# Side-chain edits in a minibinder against a cytoplasmic protein

The target was a cytoplasmic protein, or possibly one domain of it: MDESRKQFQSWFEEWFGEPPLTPWKELWCHDGYSAEDIDHMWDAWQASRSAIKIELLDINHYLAELENKTLSLAFRRLAEGVRAGDITTIRAAGIKVKE

The starting design was an 82-residue minibinder: SKKIIFEFYFKSKGGLKMLRLQIEDDMTLEEAKEKSKELADAMREFIDENEDSGDVYIAKYKNIADTLDEVIEILEEEIEEQ

The predicted pose of the binder on its target:
Amino acid sequence: MDESRKQFQSWFEEWFGEPPLTPWKELWCHDGYSAEDIDHMWDAWQASRSAIKIELLDINHYLAELENKTLSLAFRRLAEGVRAGDITTIRAAGIKVKE
Amino acid sequence: SKKIIFEFYFKSKGGLKMLRLQIEDDMTLEEAKEKSKELADAMREFIDENEDSGDVYIAKYKNIADTLDEVIEILEEEIEEQ
């Protein structure tokens, strides 16, 4: 199950205080939910997520540049990897990221 | 005086855990390598404890641990060239 679906189902349970009477597995069809009210909420969820576009700050805004060039190079590689992972995670939730 | 700080937050049965890596300008390459190993080992331990959770952050932490291995290799090569 993709991340956006997981987050939607979690939101639903928090908002209504309980899961749907029909189990989530039985409700999910090919590309939506078989219960009309839930499917409409899902459509709105997806539309809301796709309307959001995030731009992360340039990595240099967060990092002090070390004078030790070896340390600076090595740990900038780590910072780049963390930033790339964050972008991937945001996109998996159905949110657009500007590069 | 200058430093780079990485902080990572993890959910566990005991609550929220935090792992921190702080790299200072006056740190030796050997010290930085050891701290990188400590973080990578800690992340892999957390991953192993939570591999069946389906948490999206498990994949992210696996990638970070693999990146730390790359960082360690960079540091090892420079240590050998000293």
């Amino acid at each position: 199950m993709d991340e956006s679906r997981k987050q939607f189902q979690s939101w639903f349970e928090e908002w209504f205080g309980e899961p749907p009477l029909t189990p989530w597995k039985e409700l999910w069809c090919h590309d939506g939910y078989s219960a009309e009210d839930i499917d409409h909420m899902w459509d709105a969820w997806q539309a809301s997520r796709s309307a959001i576009k995030i731009e992360l700050l340039d990595i240099n805004h967060y990092l002090a540049e070390l004078e030790n060039k070896t340390l600076s190079l090595a740990f900038r590689r780590l910072a780049e990897g963390v930033r790339a992972g964050d972008i991937t995670t945001i996109r998996a939730a159905g949110i657009k990221v500007k590069e | 005086s200058k430093k780079i700080i990485f902080e990572f937050y993890f959910k566990s049965k005991g609550g929220l855990k935090m792992l921190r890596l702080q790299i200072e300008d006056d740190m030796t390459l050997e010290e930085a390598k050891e701290k990188s190993k400590e973080l990578a080992d800690a992340m892999r331990e957390f991953i192993d404890e939570n591999e069946d959770s389906g948490d999206v952050y498990i994949a992210k932490y696996k990638n970070i641990a693999d990146t730390l291995d790359e960082v360690i290799e960079i540091l090892e090569e420079e240590i050998e060239e000293q």

Nothing was measured in a laboratory: every structure and every effect described here was a computational prediction.

## The binder's second helix and first strand

The first variant carried phenylalanine in place of Leu75 and arginine in place of Glu78, both in the binder's second helix. Following these edits, predicted binding was impaired, so the starting design remained the parent, the best design so far. Leu75 had rested against target Ala74 and Phe75, and the larger ring also reached Thr70 and Leu71. Arg78 still met target Thr70, but binder Ile23 lost target Leu71. Neither edit could be blamed alone.

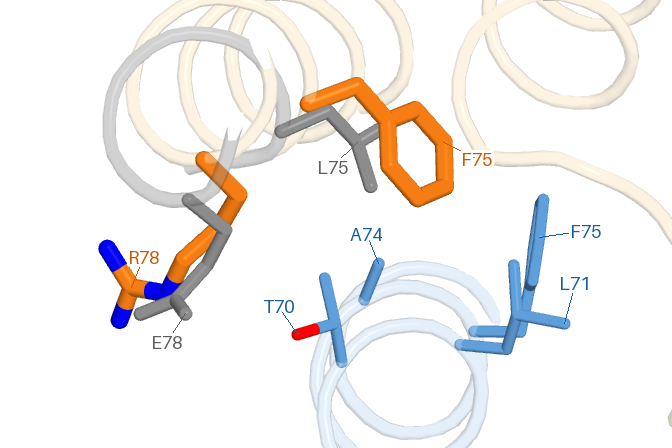
Phenylalanine in place of Leu75 and arginine in place of Glu78 near target Thr70, Leu71, Ala74 and Phe75, with old side chains gray, new ones orange and target residues blue. Throughout, dashed lines are the polar contacts of just the one model drawn; the text goes by what most predictions agree on, which may be fewer bonds.

With tyrosine in place of Phe6, leucine in place of Phe8 and valine in place of Leu75, estimated affinity was far lower than the parent's. The two first-strand rings had covered target Phe75, Leu78, Ala79 and Val82. The variant could not be placed reliably, but adding a hydroxyl while shrinking other side chains may have suited this hydrophobic surface poorly.

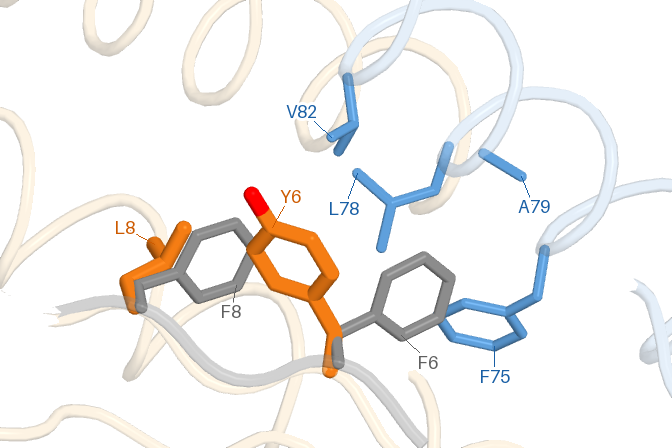
Tyrosine in place of Phe6 and leucine in place of Phe8, with target Phe75, Leu78, Ala79 and Val82.

Applied to the second helix, valine in place of Ile64 was predicted to be neutral for binding. The shorter side chain still reached target Val82, suggesting that isoleucine's extra carbon contributed little.

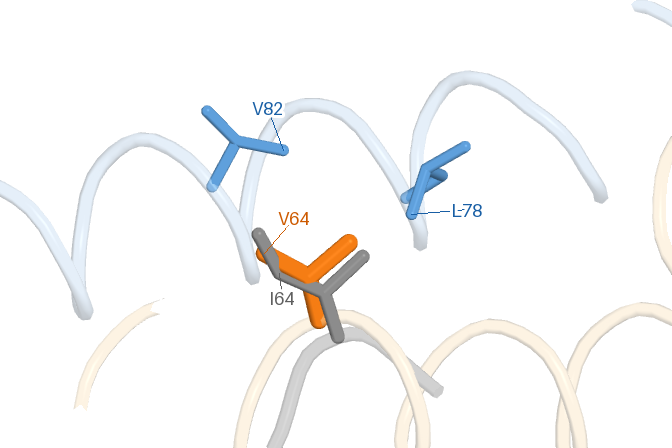
Valine in place of Ile64, beside target Leu78 and Val82.

## Around the target's hydrophobic patch

Phenylalanine in place of Leu29, in the first helix, made no real difference to modelled binding. The ring kept leucine's contacts with target Thr70 and Leu71 and added Asn68, so there seemed to be room for bulk but little reward for it.

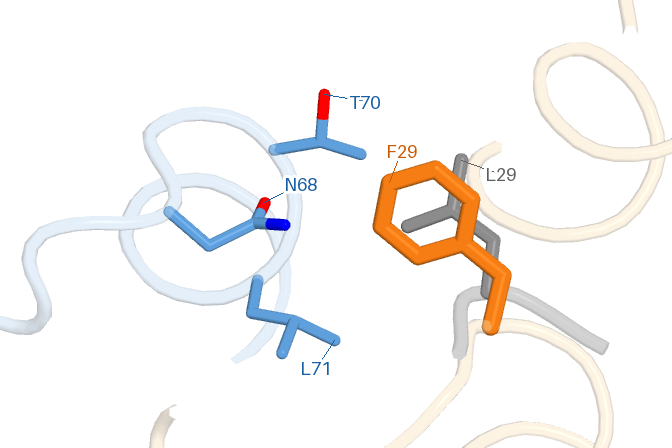
Phenylalanine in place of Leu29, beside target Asn68, Thr70 and Leu71.

With arginine in place of both Lys2 and Lys60, computed binding paralleled the parent's. Loop position 2 only grazed the target with either side chain. In the second helix, Arg60 preserved the salt bridge to target Asp86, as expected when one positive group replaces another.

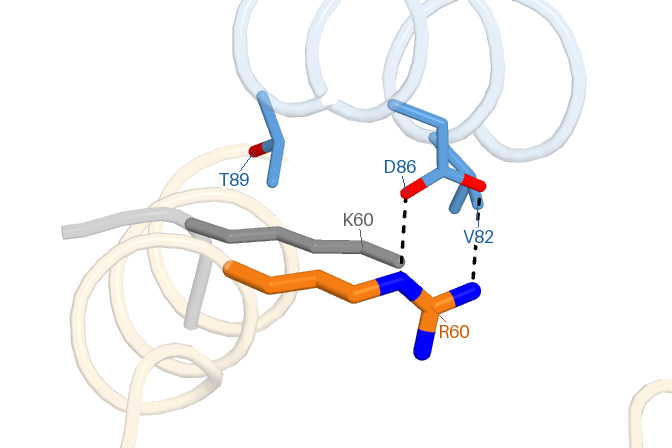
Arginine in place of Lys60, near target Val82, Asp86 and Thr89.

The next variant was built with histidine in place of Phe8, glutamine in place of Glu24 and threonine in place of Ser36. It was predicted to be a weaker binder than the parent. His8 did not maintain phenylalanine's contact with target Val82, and binder Leu21 and Ile23 lost target Phe75 and Leu71, respectively. Positions 24 and 36 hardly met the target, making the more polar ring at position 8 the likeliest cause, though it was not tested alone.

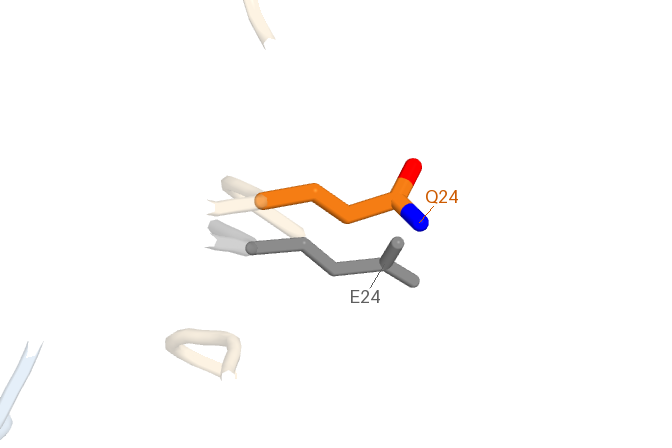
Glutamine in place of Glu24, with no target residue near enough to draw.

Following the introduction of tyrosine in place of each of Leu29, Lys60 and Glu70, predicted binding was essentially unchanged. Tyr29 hydrogen-bonded to target Asn68. Tyr60 traded the salt bridge with target Asp86 for a hydrogen bond and touched Gly85, while Tyr70 lay against target Arg77 instead of pairing with its charge. Either the new contacts offset the lost salt bridges, or those bridges had contributed little.

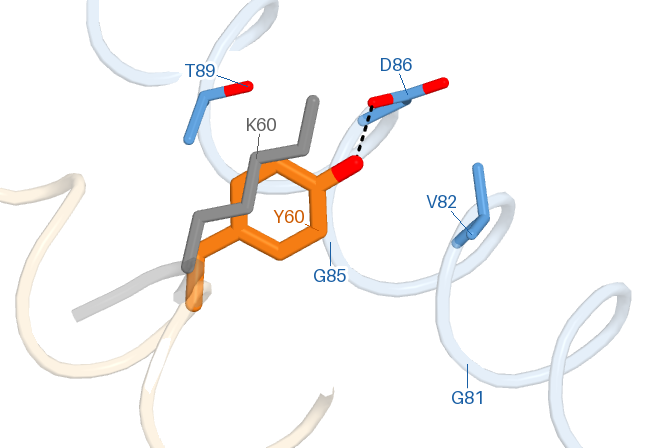
Tyrosine in place of Lys60, among target Gly81, Val82, Gly85, Asp86 and Thr89.

With only tyrosine in place of Leu29, estimated affinity was again close to the parent's. The ring retained target Thr70 and Leu71 and made the hydrogen bond to Asn68. Such a bond may merely replace one to water, which could explain why tyrosine did no better than leucine or phenylalanine.

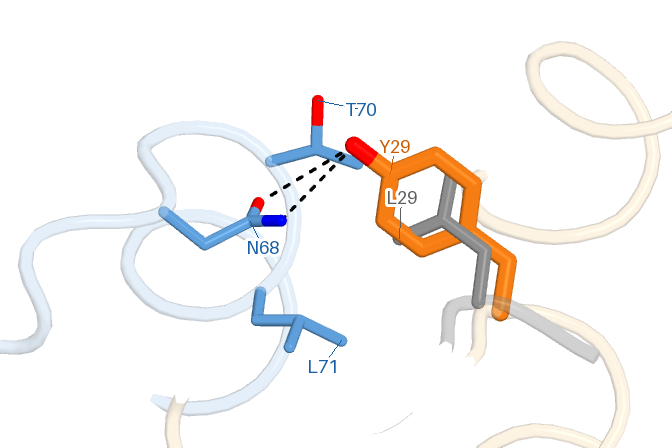
Tyrosine in place of Leu29, beside target Asn68, Thr70 and Leu71.

Applied to the second strand, valine in place of Ile23 and aspartate in place of Glu24 were predicted to be neutral. Val23 still touched target Leu71 and Phe75, and position 24 stayed at the fringe. Both edits shortened a side chain while keeping its character. The starting design was still the parent.

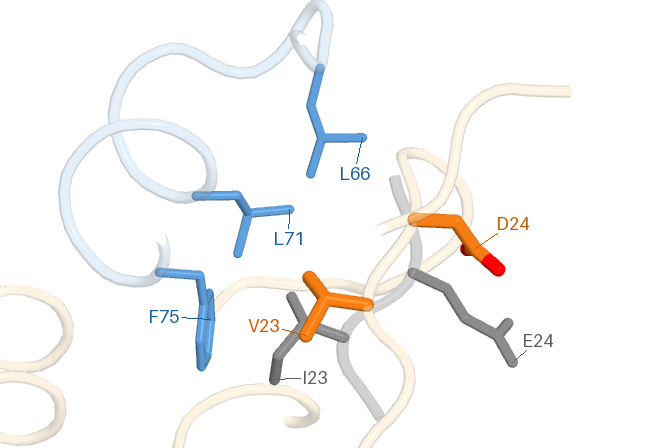
Valine in place of Ile23 and aspartate in place of Glu24, near target Leu66, Leu71 and Phe75.

## The target's central helix and adjoining loop

Tryptophan in place of Phe6, histidine in place of Ile64 and aspartate in place of Thr67 together made the design bind better in the prediction. This variant became the parent. Trp6 kept target Phe75, Leu78 and Ala79 and extended to Val82, which His64 touched as isoleucine had. Asp67 retained target Leu78 but no longer lay against Arg77. Broader coverage of the hydrophobic patch by the indole ring was a plausible explanation, although this variant could not separate the edits.

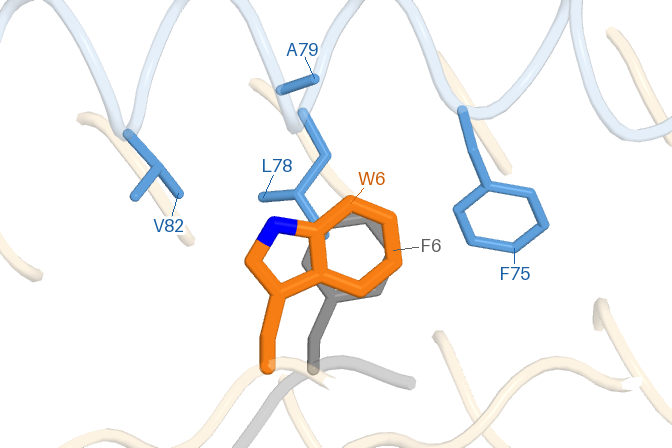
Tryptophan in place of Phe6, against target Phe75, Leu78, Ala79 and Val82.

With leucine in place of Ala32, in the first helix, computed binding fell far short of the parent's. Alanine's methyl group had sat directly against target Phe75. No dependable arrangement of the new complex emerged, but leucine probably needed more space than this spot offered.

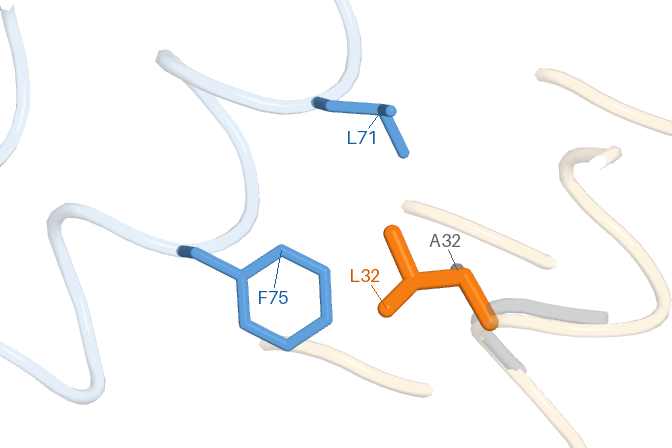
Leucine in place of Ala32, overlaid on the parent's pose beside target Leu71 and Phe75.

Another variant had only phenylalanine in place of Leu75, and was predicted to be neither stronger nor weaker than the parent. The ring added target Leu71 to leucine's contacts with Ala74 and Phe75. Meanwhile, binder Leu29 lost target Leu71 and binder Ala32 lost target Phe75, so the packing seemed merely redistributed.

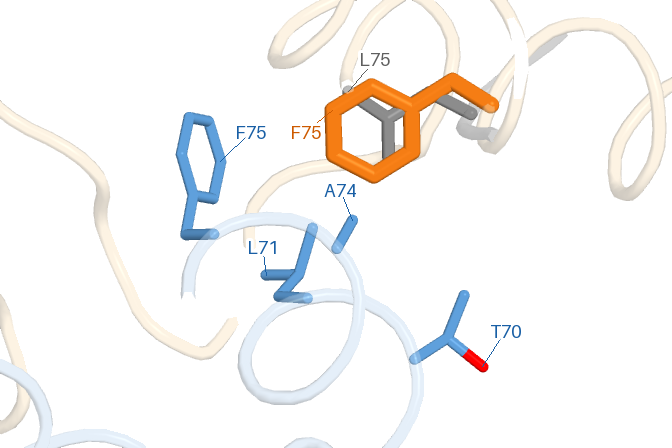
Phenylalanine in place of Leu75, with target Thr70, Leu71, Ala74 and Phe75.

With glutamate in place of Lys2, serine in place of Asp25 and phenylalanine in place of His64, the modelled complex showed greatly impaired binding. In this parent, Lys2 had formed a salt bridge with target Glu67, and Glu2 put like charges together instead. Ser25 still hydrogen-bonded to the target loop but gave up aspartate's packing against Leu66 and Glu67. Phe64 gained target Leu78, while binder Phe8 and Leu21 lost their hydrophobic partners. Repulsion and poorer packing may both have contributed.

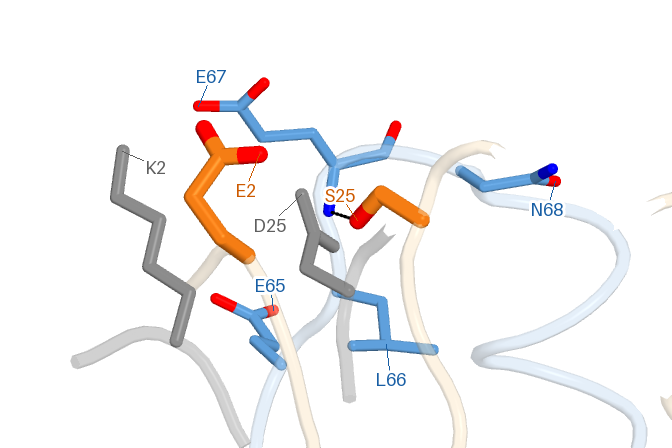
Serine in place of Asp25 and glutamate in place of Lys2, along target Glu65, Leu66, Glu67 and Asn68.

For a second-helix variant with isoleucine in place of Tyr57, valine in place of His64 and tryptophan in place of Leu68, estimated affinity was far below the parent's. Ile57 lost tyrosine's contact with target Thr89. Trp68 met target Leu78 as leucine had, but neighboring binder Asp67 no longer did. Valine at position 64 still touched target Val82 and had been tolerated earlier, so suspicion fell mainly on the other two edits.

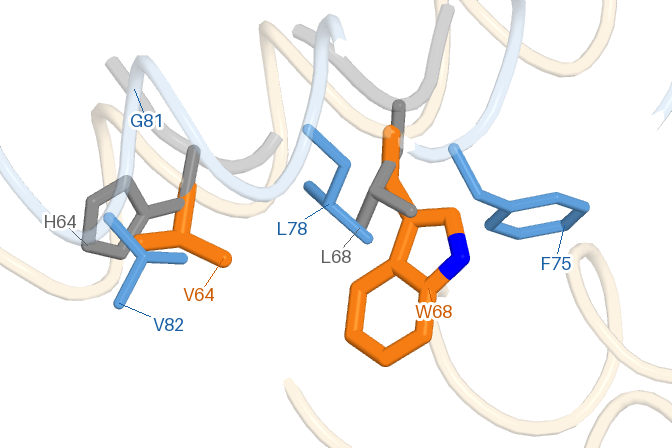
Valine in place of His64 and tryptophan in place of Leu68, near target Phe75, Leu78, Gly81 and Val82.

## The rim near target Lys6

Applied together, asparagine in place of Glu24 and glutamate in place of Gly54 were predicted to benefit binding, and both were carried forward. Before and after, position 24 only brushed target Leu66 and Leu71, as loop position 54 did target Lys6. Binder Lys60 gained a contact with target Thr89, but the edited residues' own contacts did not explain the improvement.

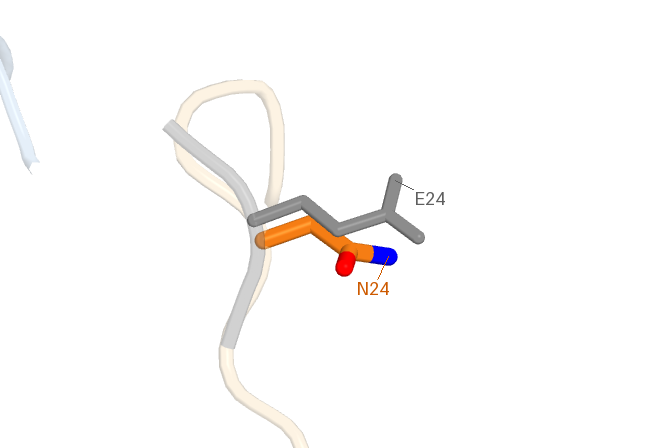
Asparagine in place of Glu24, with no target residue close enough to show.

Serine in place of Asn50 made the design bind better in the model, and this variant became the parent. Neither side chain had a lasting contact with the target. Nearby, however, binder Asp52 and Asp55 formed salt bridges with target Lys6, and binder Val56 reached target Ala92. Serine may have acted indirectly by letting its loop settle differently. The gain came despite the loss of the bridge between binder Lys2 and target Glu67.

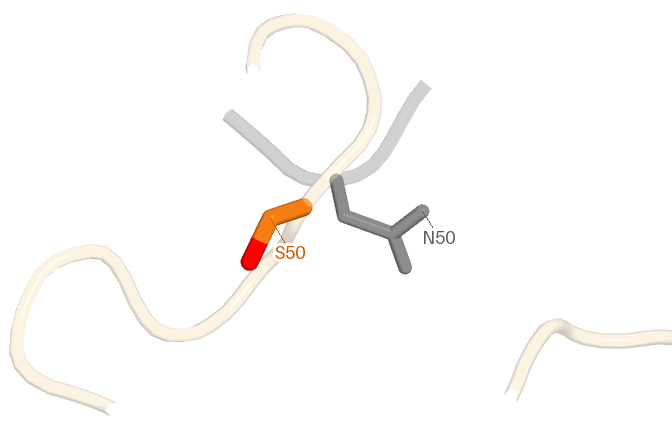
Serine in place of Asn50, too far from the target for any of its residues to be drawn.

## From the central patch to target Thr89

With phenylalanine in place of Trp6, alanine in place of Lys60 and isoleucine in place of His64, the variant underperformed the parent in predicted binding. Phe6 missed target Phe75, which tryptophan had covered. Alanine lost lysine's salt bridge to target Asp86 and scarcely reached Gly85 and Thr89. Ile64 kept target Val82, leaving the two smaller side chains as the more likely causes.

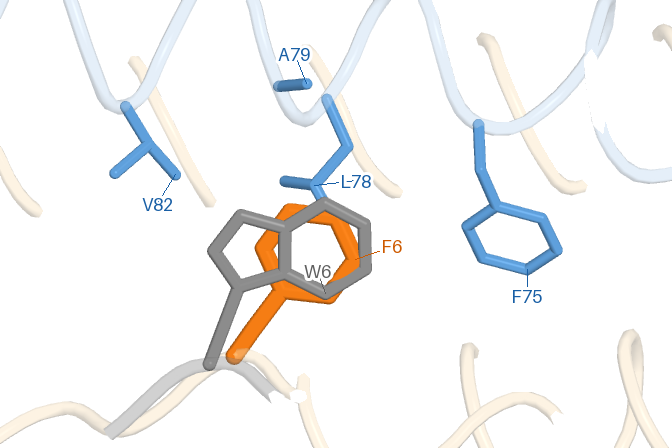
Phenylalanine in place of Trp6, with target Phe75, Leu78, Ala79 and Val82.

A variant built with histidine in place of Tyr57 was predicted to be the weaker binder. Tyrosine had lain against target Glu3 and Thr89, whereas the smaller ring only skimmed them. Binder Asp55 also lost its bridge to target Lys6, and binder Val56 lost target Ala92, suggesting that tyrosine helped seat this whole edge.

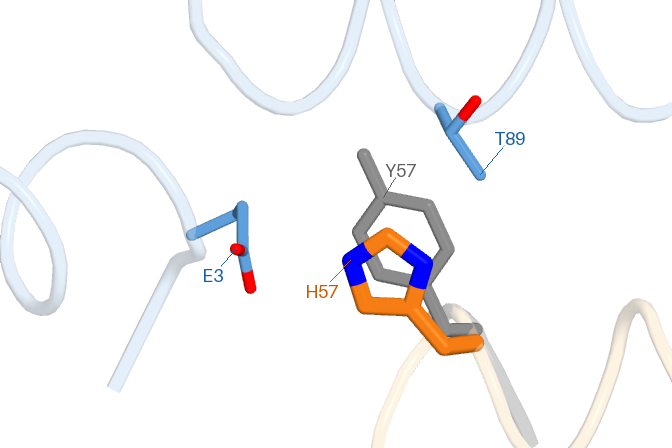
Histidine in place of Tyr57, near target Glu3 and Thr89.

Following the introduction of proline in place of Lys60, computed binding was severely impaired. The contacts with target Gly85 and Asp86 disappeared, leaving only a glancing touch on Thr89. Farther off, binder Trp6 lost target Val82 and binder Asp52 lost its bridge to target Lys6. Because uncharged tyrosine had been tolerated here, charge loss alone seemed insufficient. Proline lacks a backbone amide hydrogen and probably disturbed the second helix.

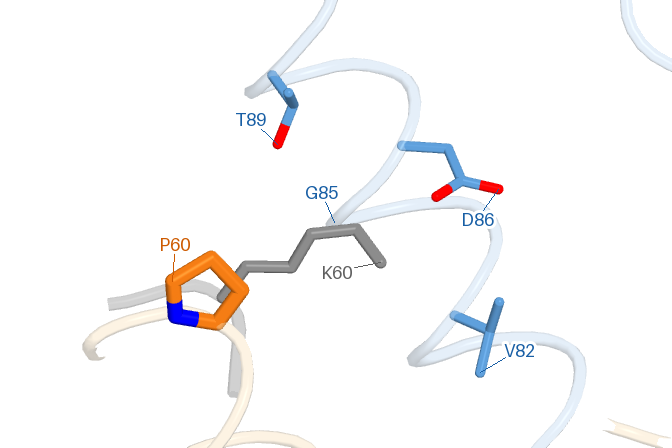
Proline in place of Lys60, near target Val82, Gly85, Asp86 and Thr89.

## The interface as a whole

The best design carried tryptophan in place of Phe6, asparagine in place of Glu24, serine in place of Asn50, glutamate in place of Gly54, histidine in place of Ile64 and aspartate in place of Thr67. Its interface was modelled with confidence, and its predicted binding was far better than the starting design's.

Its sequence was: SKKIIWEFYFKSKGGLKMLRLQINDDMTLEEAKEKSKELADAMREFIDESEDSEDVYIAKYKNHADDLDEVIEILEEEIEEQ

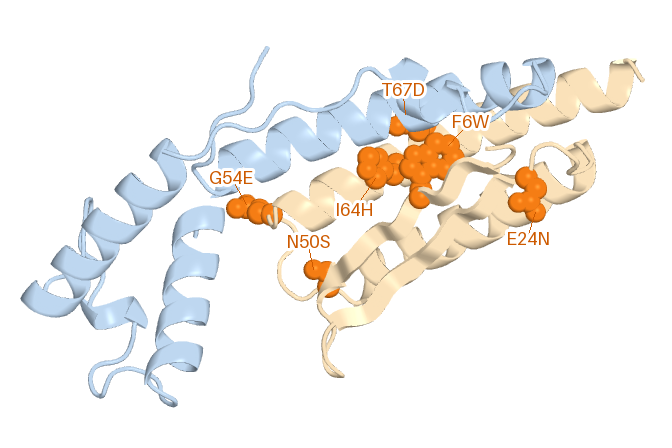
The whole final complex, with the target pale blue, the binder pale orange and side chains that differ from the start as orange spheres.

The predictions favored close hydrophobic cover over target Ala74, Phe75, Leu78, Ala79 and Val82. On the binder, that meant large aromatic rings at positions 6 and 8, with tryptophan at 6 in the best combination, and a small alanine at 32. Aliphatic Leu21, Ile23, Leu68, Val71, Ile74 and Leu75 completed the cover. Extra aromatic bulk at 29 or 75 brought no predicted gain.

Around that patch, the favored designs kept binder Asp25 against the target's Leu66 to Asn68 loop, tyrosine at 57 against target Glu3 and Thr89, and a long, helix-compatible side chain at 60 able to bond with target Asp86. They also presented an acidic loop to target Lys6, apparently helped by serine at 50.

The predictions argued against leucine at binder position 32, a smaller side chain at 57 and proline at 60. Less certainly, because these edits came in groups, they also disfavored giving up Phe8, putting tryptophan at 68 and placing a negative charge at position 2 beside target Glu67.